A lone tryptophan sits among the strands of the site studied here, on a bacterial glycine cleavage system protein H. Around it lie both hydrophobic and charged side chains, and facing it is a helical minibinder of 77 residues.

Target sequence: MNPDRLVFPDDLYYDQKHGWASIDNNVVTQGLTDFGQFIAGNIIFIELPIIGKEMIQGKNLLSIESGKWVGRLPAIISGKIIAINEDLRRKPSLINESPYKKGWFVKMEISNQQEILKLMGSGTDLLNDFIKIEIERYKNIFE

Starting binder: MEELEEVIAAGYELLERLERKGAPPEILRNRYSFLNDVEEDPDDIDPRFLRSLGRRLVRRYFRDSDEYRELMEMFRQ

Folding the sequences together gives this model.
């Protein structure tokens, strides 16, 4: 698979664990990137957090499982869980099929806006350099 | 707390059996790493998730094995 096909939409923020954040006012929506879902493989299960839980940037948000991988993903920003994507309980493969639309994980009310400065913005050299490193790291998957 | 420790121990036992069965090294590496991370920082992980994770591995690698019933029982509840 050609990694140039992987999509990183404009107007999003990214962390180093292949998370994306869409920020609208004081609300963040978090999910897994096109790159992240591709390297993880077909997602078969997700353990979503409880609405109302207070999250800290970089600390465990949730667990996901594919056939070849299981992992915990960190909260991309500190905030309170105000919504979870219940469709993922019944169809976790939405994460693969629609990572930026139907495959979102949670929405959080941001508690520390300054933490956005720790994320990689769309179109930045920082994000581009991160992507290049990750392509090399996972090169055997892209063949 | 005792329940989580029991599920983690069952997890390590399952991974040792997967290793003897010749499971791919990248799967073993990931699963050992995940279990180690949970053991060191349990956070509020649900033991029921860990049990379901174990059962899915057993079904994938041991379905036609003499060990199947025993392994499924280890992750029951």
């Amino acid at each position: 698979m050609n990694p140039d096909r992987l999509v990183f939409p404009d107007d999003l923020y990214y962390d180093q664990k292949h998370g994306w954040a869409s920020i609208d006012n004081n609300v963040v929506t978090q999910g897994l990137t096109d790159f992240g879902q591709f390297i993880a493989g077909n997602i078969i299960f997700i353990e979503l957090p409880i609405i109302g839980k207070e999250m800290i940037q970089g600390k465990n948000l949730l667990s996901i499982e594919s056939g070849k991988w299981v992992g915990r993903l960190p909260a991309i920003i500190s905030g309170k869980i105000i919504a979870i994507n219940e469709d993922l309980r019944r169809k976790p493969s939405l994460i693969n099929e629609s990572p930026y639309k139907k495959g979102w994980f949670v929405k959080m009310e941001i508690s520390n806006q300054q933490e956005i400065l720790k994320l990689m913005g769309s179109g930045t050299d920082l994000l581009n350099d991160f992507i290049k490193i990750e392509i090399e790291r996972y090169k055997n998957i892209f063949e | 707390m005792e329940e989580l420790e029991e599920v983690i121990a069952a997890g390590y036992e399952l991974l040792e059996r997967l290793e003897r069965k010749g499971a791919p090294p990248e799967i073993l590496r990931n699963r050992y790493s995940f279990l180690n991370d949970v053991e060191e920082d349990p956070d509020d992980i649900d033991p029921r998730f860990l049990r379901s994770l174990g059962r899915r591995l057993v079904r994938r690698y041991f379905r036609d094995s003499d060990e199947y019933r025993e392994l499924m029982e280890m992750f029951r509840q």

All structures and effects here come from computation, and none from experiment. Each trial changes the parent sequence, meaning the best binder so far, and is compared with it. Residues with three-letter names belong to the target unless marked as the binder's.

## Trial 1

Q: Binder Glu39, in helix 2, has no steady contact. In the following loop, aspartate 44 forms a salt bridge with Lys53, and aspartate 46 lies near the like-charged Glu47. What do glutamate 39 to arginine, aspartate 44 to glutamine and aspartate 46 to serine do to predicted affinity?

A: They raise it, and this becomes the parent sequence. The arginine stays free, the glutamine packs against Lys53 and Leu61 and hydrogen-bonds to the Leu61 backbone, and the serine hydrogen-bonds to Glu47. Replacing repulsion with hydrogen bonding probably helps.

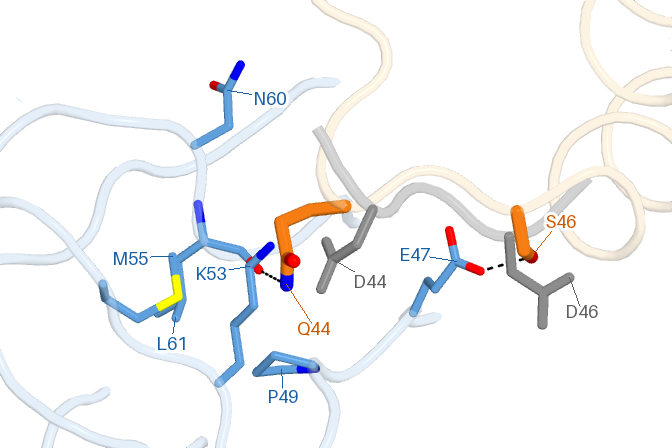
Aspartate 44 to glutamine and aspartate 46 to serine near Glu47, Lys53 and Leu61, with old side chains gray, new ones orange and target residues blue. Here and below, any dashes link polar atoms that lie close in one sampled model; some don't hold up in repeat predictions, and the text doesn't count them.

## Trial 2

Q: Take leucine 18 to methionine, aspartate 43 to glutamate and isoleucine 45 to threonine. The leucine is outside the interface, the aspartate binds Lys53 and Arg72, and the isoleucine rests against Arg72. Does the variant retain, exceed or fall short of the parent's predicted binding?

A: It roughly retains it, so the parent stays. The glutamate preserves the aspartate's contacts and the threonine hydrogen-bonds to Arg72. Binder Asp37 loses a salt bridge to Arg72, so gains and losses may cancel.

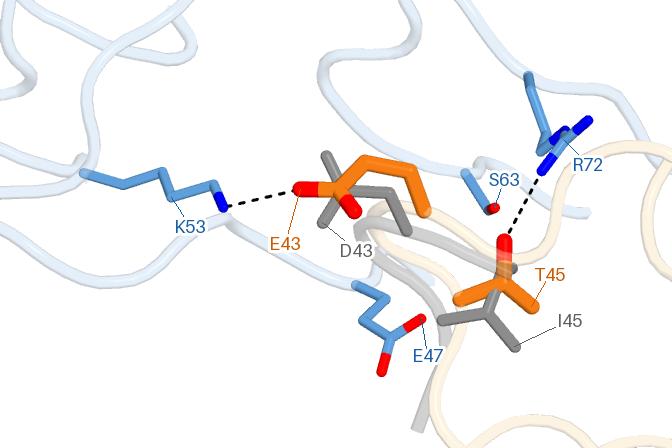
Aspartate 43 to glutamate and isoleucine 45 to threonine near Lys53 and Arg72.

## Trial 3

Q: Good or bad for predicted binding: leucine 28 to valine, isoleucine 45 to threonine and arginine 63 to lysine? Only the isoleucine touches the target, at Arg72.

A: Good, and all three carry forward. The threonine now hydrogen-bonds to both Ser63 and Arg72. A hydroxyl plausibly suits these polar neighbors, though Trial 2 shows that it does not guarantee a gain.

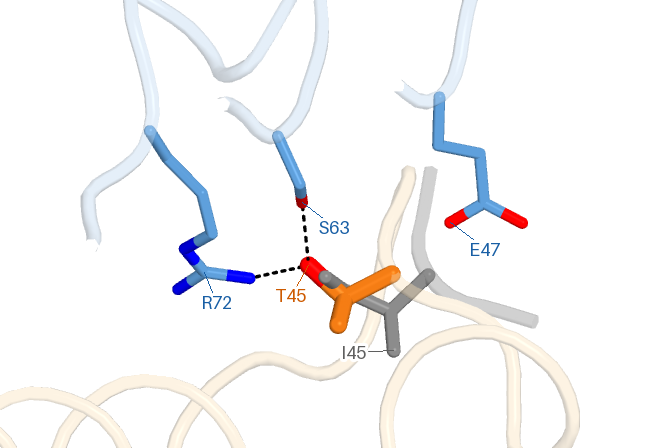
Isoleucine 45 to threonine near Ser63 and Arg72.

## Trial 4

Q: In helix 2, asparagine 30 packs against Trp69 and bonds to the Val70 backbone. In helix 3, phenylalanine 49 covers Phe45, Glu47, Ser63 and Val70, while leucine 53 meets Glu65 and Val70. What do asparagine 30 to phenylalanine, phenylalanine 49 to histidine and leucine 53 to valine do to computed affinity?

A: They lower it sharply. Position 30 loses its hydrogen bond, the histidine bonds to Ser63 but leaves Glu47 and Val70, and the valine hardly reaches its partners. Uncovering the hydrophobic Val70 is a likely cost.

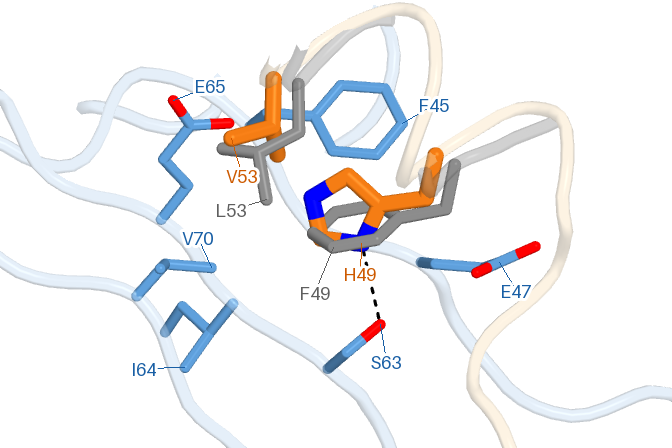
Phenylalanine 49 to histidine and leucine 53 to valine near Phe45, Glu65 and Val70.

## Trial 5

Q: Consider aspartate 43 to leucine, glutamine 44 to arginine, arginine 56 to tyrosine and arginine 60 to glutamate. The loop pair engages Lys53 and its neighbors; the helix 3 arginines bind Glu65 and the Gly67 backbone, respectively. Is modelled binding retained, exceeded or reduced?

A: It is greatly reduced. The leucine and glutamate make no steady contact, the tyrosine shifts to Ile44 and Gly67, and the new arginine sits near positive Lys53. Trading salt bridges for repulsion probably hurts.

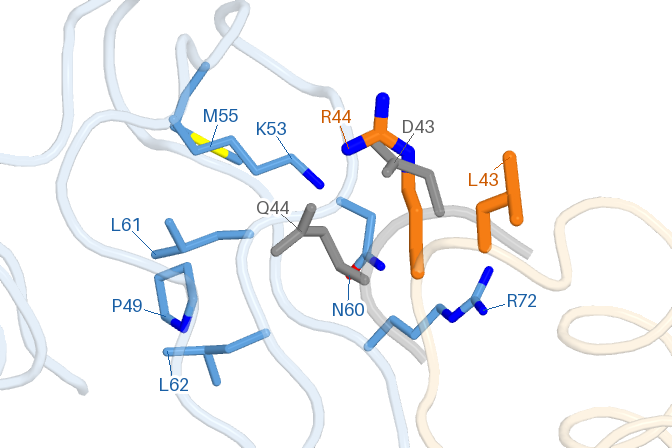
Glutamine 44 to arginine and aspartate 43 to leucine near Lys53, Asn60 and Arg72.

## Trial 6

Q: Good or bad for predicted binding: methionine 1 to aspartate, glutamate 6 to arginine, leucine 15 to threonine and arginine 31 to isoleucine? Only arginine 31, in helix 2, touches the target, at Val70.

A: Good, and this is the new parent sequence. None of the new residues makes steady contact. Binder Phe49 additionally reaches Ile64, but the contacts do not really explain the gain.

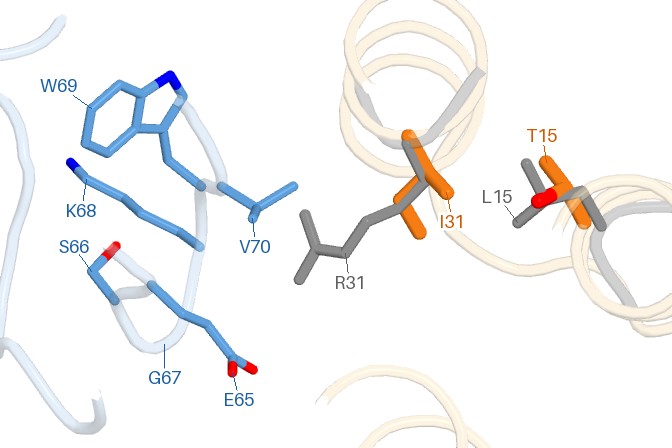
Arginine 31 to isoleucine and leucine 15 to threonine, with Trp69 and Val70.

## Trial 7

Q: Binder Val38 rests on Arg72, and binder Leu53 on Glu65 and Val70. Binder Gln44 now spans Lys53, Met55, Asn60 and Leu61, with a backbone bond to Ser63. What do valine 38 to alanine, glutamine 44 to alanine and leucine 53 to proline do to expected affinity?

A: They lower it greatly, and no reliable complex emerges. Alanines offer less packing surface, and proline may disrupt helix 3.

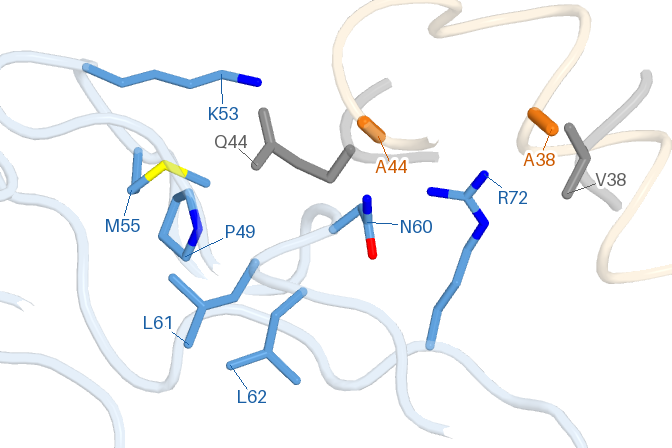
Glutamine 44 to alanine and valine 38 to alanine near Met55, Leu61 and Arg72.

## Trial 8

Q: Take phenylalanine 34 to leucine, serine 46 to asparagine, serine 52 to tyrosine and arginine 60 to histidine. The phenylalanine lies across Val70, Gly71 and Arg72; the others bond to Glu47, graze Phe45 and bond to Gly67, respectively. Does predicted binding match, exceed or fall short of the parent's?

A: It falls far short, with the binder's placement uncertain. Losing a flat ring over the strand may matter, but any of the changes could contribute.

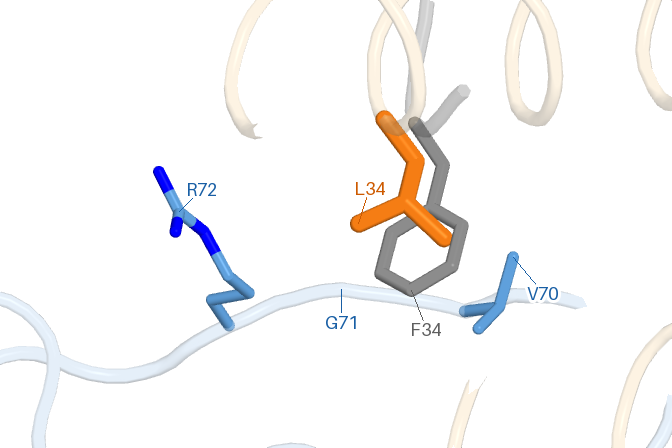
Phenylalanine 34 to leucine near Val70, Gly71 and Arg72.

## Trial 9

Q: Good or bad for modelled binding: asparagine 30 to tyrosine, glutamine 44 to valine, threonine 45 to alanine and phenylalanine 49 to threonine? The first three hydrogen-bond to Val70, Leu61 and Ser63, respectively, and the ring covers the patch around Phe45.

A: Very bad, and no convincing arrangement is found. Removing polar anchors together with a large ring probably leaves too little grip.

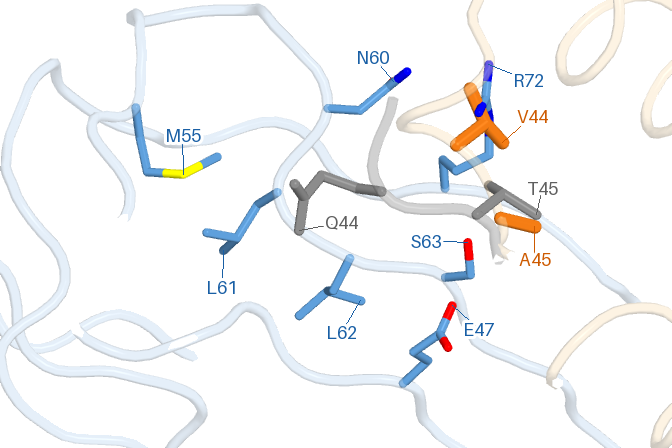
Glutamine 44 to valine and threonine 45 to alanine, overlaid on the parent complex near Leu61, Ser63 and Arg72.

## Trial 10

Q: What do isoleucine 31 to leucine, glutamine 44 to aspartate, threonine 45 to isoleucine and serine 46 to aspartate do to predicted affinity? The isoleucine is free, while the loop trio bonds to Leu61, Ser63, Arg72 and Glu47.

A: They lower it steeply. The leucine only brushes Val70, and the restored starting loop loses its hydrogen bonds and again puts negative charge beside Glu47. Position 44 regains its Lys53 salt bridge, but binder Asp43 loses its own. This suggests the loop contributes to the earlier gains.

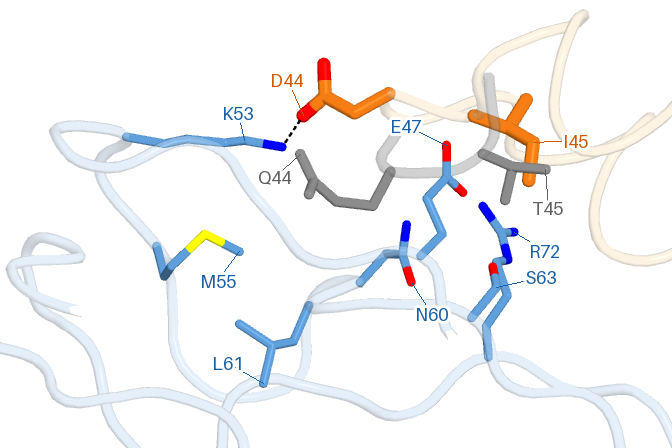
Glutamine 44 to aspartate and threonine 45 to isoleucine near Lys53, Leu61 and Ser63.

## Trial 11

Q: Consider aspartate 37 to glutamate, aspartate 43 to asparagine, arginine 56 to isoleucine and arginine 60 to tryptophan. Both aspartates bond to Arg72, the second also pairing with Lys53, and the arginines hold Glu65 and Gly67. Is computed binding retained, exceeded or reduced?

A: It is much reduced, with no dependable model of the complex. Removing the charged partners of Lys53 and Glu65 is a plausible cause.

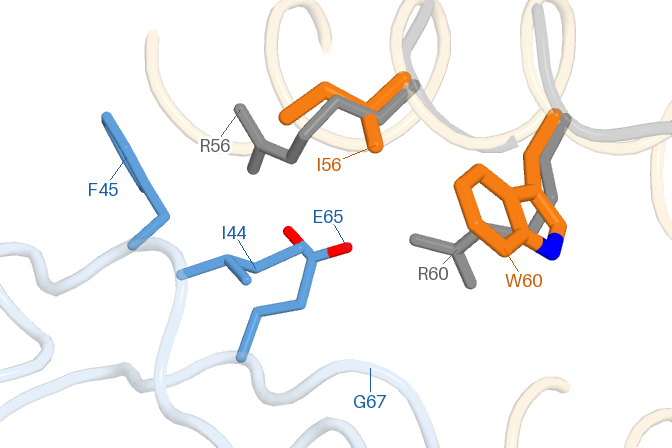
Arginine 56 to isoleucine and arginine 60 to tryptophan, overlaid on the parent complex near Glu65 and Gly67.

## Trial 12

Q: Good or bad for expected binding: aspartate 41 to asparagine, threonine 45 to arginine and arginine 48 to glutamine? The aspartate makes a backbone hydrogen bond with Arg72, the threonine bonds to Ser63 and Arg72, and the arginine skims Phe45.

A: Bad. The asparagine keeps its bond and the glutamine has no steady contact. The new arginine pairs with Glu47 and bonds to the Leu48 and Leu61 backbones, but binder Phe34 and Val38 lose their packing against Arg72. A long side chain may gain contacts at its neighbors' expense.

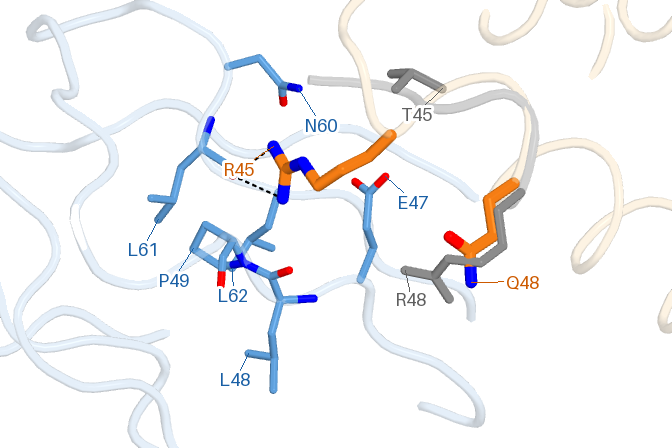
Threonine 45 to arginine and arginine 48 to glutamine, with Glu47, Leu48 and Leu61.

## Trial 13

Q: What do aspartate 37 to alanine, aspartate 43 to glutamine and serine 46 to tyrosine do to predicted affinity? The aspartates sit by Arg72, the second also bridging to Lys53, and the serine bonds to Glu47.

A: They lower it markedly, leaving the docking in doubt. Negative charge disappears beside a positive patch, and tyrosine may crowd the loop.

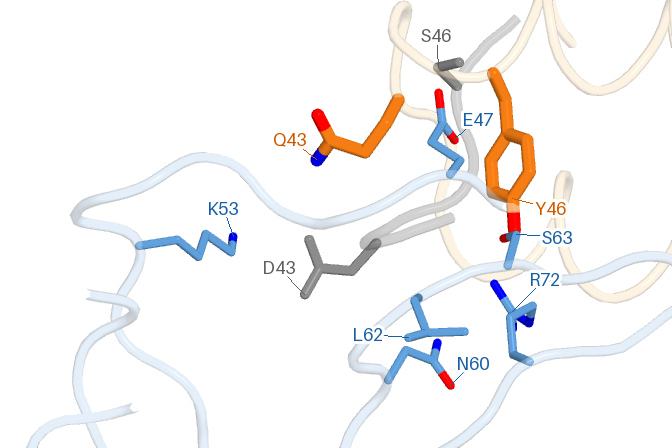
Aspartate 43 to glutamine and serine 46 to tyrosine, overlaid on the parent complex near Glu47, Lys53 and Arg72.

## Trial 14

Q: Take alanine 23 to leucine, threonine 45 to isoleucine and phenylalanine 49 to tryptophan. The alanine is free, the threonine bonds to Ser63 and Arg72, and the ring reaches Phe45, Glu47, Ser63, Ile64 and Val70. Does modelled binding match, exceed or fall short of the parent's?

A: It falls far short. The isoleucine loses the hydrogen bonds, and the tryptophan keeps only Glu47 and Ser63. The bigger ring apparently fits the hydrophobic patch less well.

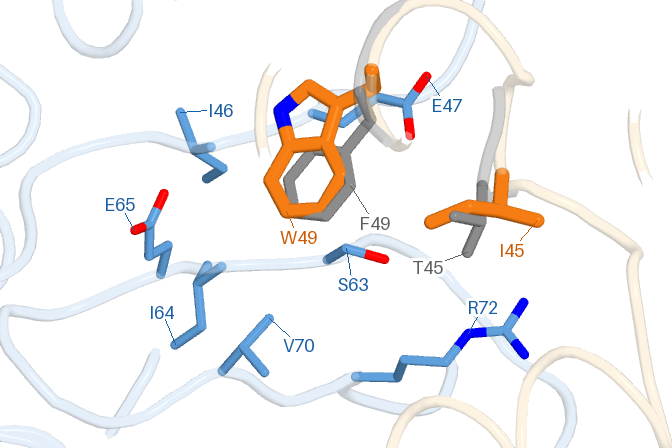
Phenylalanine 49 to tryptophan and threonine 45 to isoleucine near Glu47, Ser63 and Val70.

## Trial 15

Q: Good or bad for predicted binding: proline 25 to glutamate, glutamine 44 to aspartate and serine 46 to aspartate? The proline is outside the interface, the glutamine spans Lys53 to Leu61, and the serine bonds to Glu47.

A: Very bad, even with binder Thr45 in place. Position 44 pairs with Lys53 but leaves Met55 and Leu61, while position 46 brings like charge to Glu47. These positions seem to favor neutral polar residues.

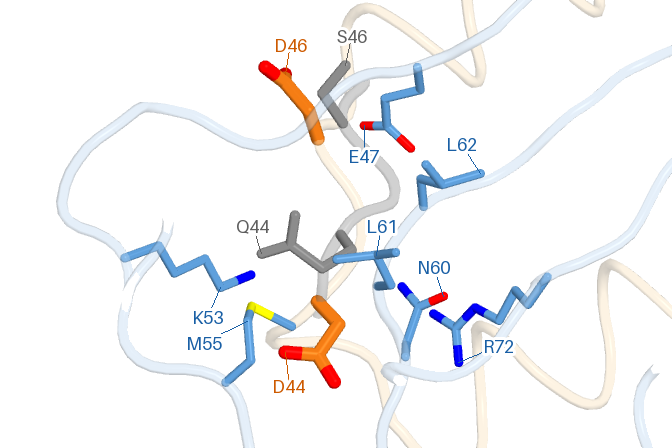
Glutamine 44 to aspartate and serine 46 to aspartate near Glu47, Lys53 and Asn60.

## Trial 16

Q: What do leucine 18 to alanine, arginine 29 to alanine, glutamine 44 to asparagine and threonine 45 to isoleucine do to computed affinity? Only the last two positions touch the target, bonding to Leu61, Ser63 and Arg72.

A: They lower it heavily. The asparagine keeps only a bond to the Asn60 backbone, and the isoleucine scarcely makes contact. An amide at 44 probably needs glutamine's extra length.

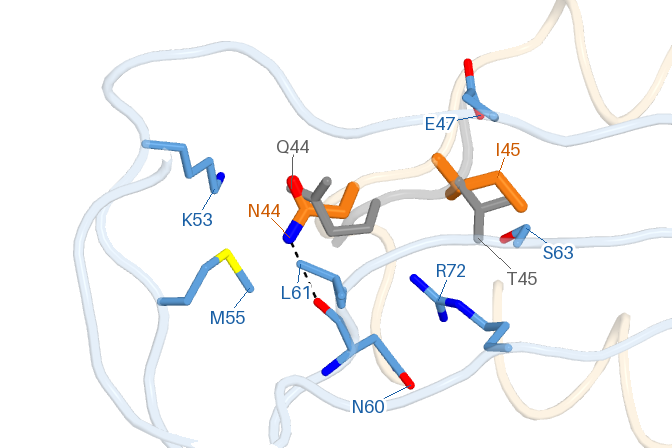
Glutamine 44 to asparagine and threonine 45 to isoleucine near Asn60, Leu61 and Ser63.

## Trial 17

Q: Consider asparagine 30 to glutamate, arginine 48 to alanine, phenylalanine 49 to valine and arginine 60 to glutamate. Positions 30 and 60 bond to the Val70 and Gly67 backbones, 48 grazes Phe45, and 49 covers the hydrophobic patch. Is expected binding retained, exceeded or reduced?

A: It is greatly reduced, and the binder finds no trustworthy position. Glutamate cannot donate hydrogen bonds to backbone carbonyls, and valine is probably too small.

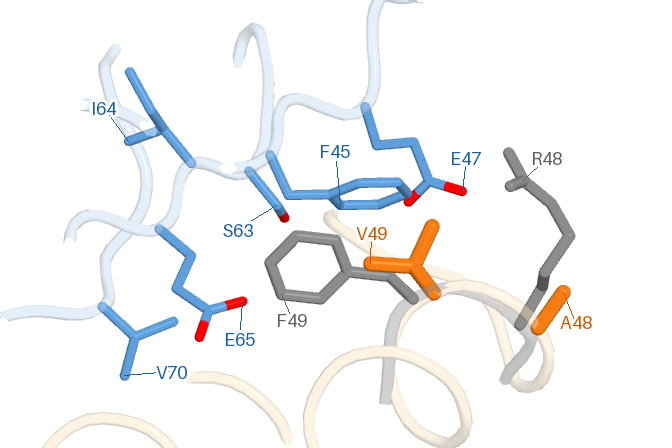
Phenylalanine 49 to valine and arginine 48 to alanine, overlaid on the parent complex near Phe45, Ile64 and Val70.

## Trial 18

Q: Good or bad for modelled binding: glutamine 44 to phenylalanine, leucine 53 to alanine and arginine 56 to isoleucine? The glutamine bonds to Leu61, the leucine meets Glu65 and Val70, and the arginine lies against Phe45 and pairs with Glu65.

A: Very bad. The phenylalanine packs against Lys53, Met55 and Asn60 but loses Leu61, the alanine misses Val70, and the isoleucine forms no salt bridge. Hydrophobic contact apparently cannot make up for these losses.

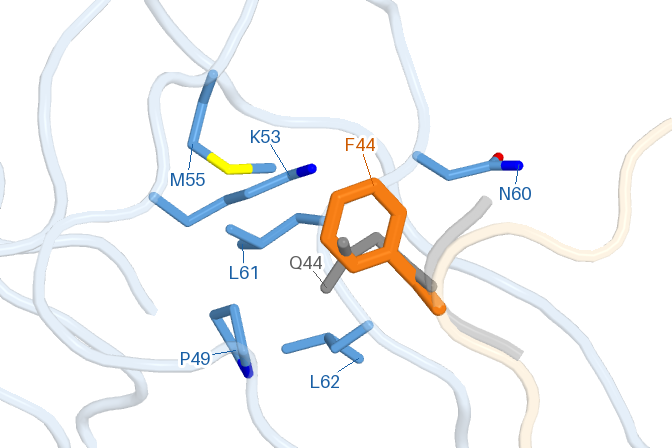
Glutamine 44 to phenylalanine near Lys53, Met55 and Asn60.

## Trial 19

Q: What do asparagine 30 to aspartate, aspartate 37 to leucine and phenylalanine 49 to leucine do to predicted affinity? The original residues contact Trp69 and Val70, Arg72, and the Phe45 patch, respectively.

A: They lower it sharply, and no credible complex results. Losing the amide donor, the acid near Arg72 or the ring could each contribute.

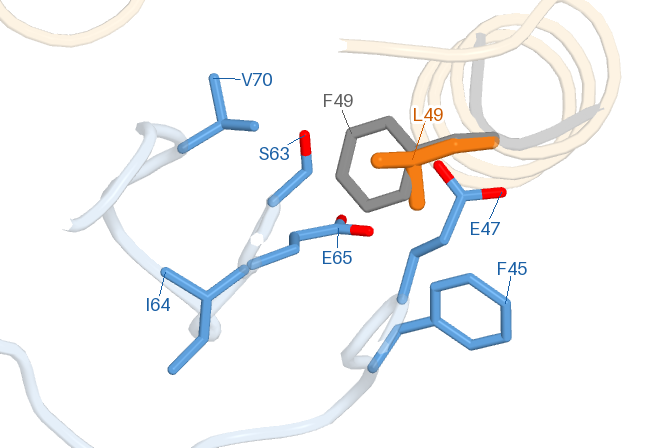
Phenylalanine 49 to leucine, overlaid on the parent complex near Phe45, Ile64 and Val70.

## What the target wants

The best design combines the changes of Trials 1, 3 and 6. It has a confidently modelled interface and is predicted to bind far better than the starting binder.

Final binder: DEELERVIAAGYELTERLERKGAPPEIVRNIYSFLNDVREDPDQTSPRFLRSLGRRLVRRYFKDSDEYRELMEMFRQ

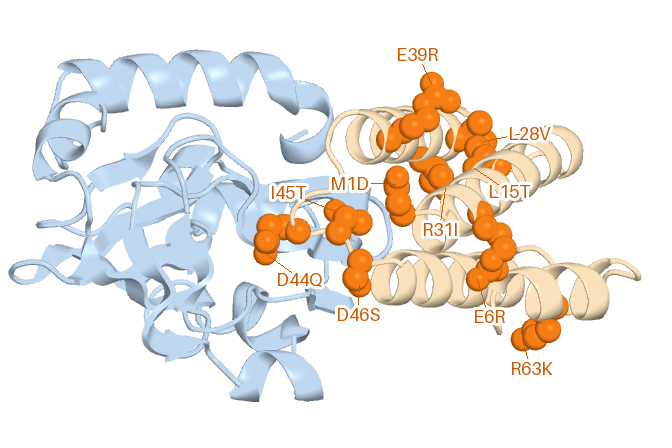
The final complex, with the target pale blue, the binder pale orange and side chains that differ from the start as orange spheres.

Every trial combines changes, so preferences at single positions are inferences. In the loop, the predictions favor an acid at binder position 43 for Lys53, followed by neutral hydrogen-bonding residues: glutamine at 44 for Leu61, threonine at 45 for Ser63 and Arg72, and serine at 46 for Glu47.

On the helices, they favor keeping binder Phe34, Phe49 and Leu53 over the strands around Val70, and binder Arg56 paired with Glu65. Binder Asn30 and Arg60 supply hydrogen bonds to the target backbone, while binder Asp37, Val38 and Asp41 surround Arg72.

The predictions disfavor like charges beside Glu47 or Lys53, hydrophobic residues in place of the loop's polar ones, smaller side chains at 53, and either larger or smaller replacements for the ring at 49.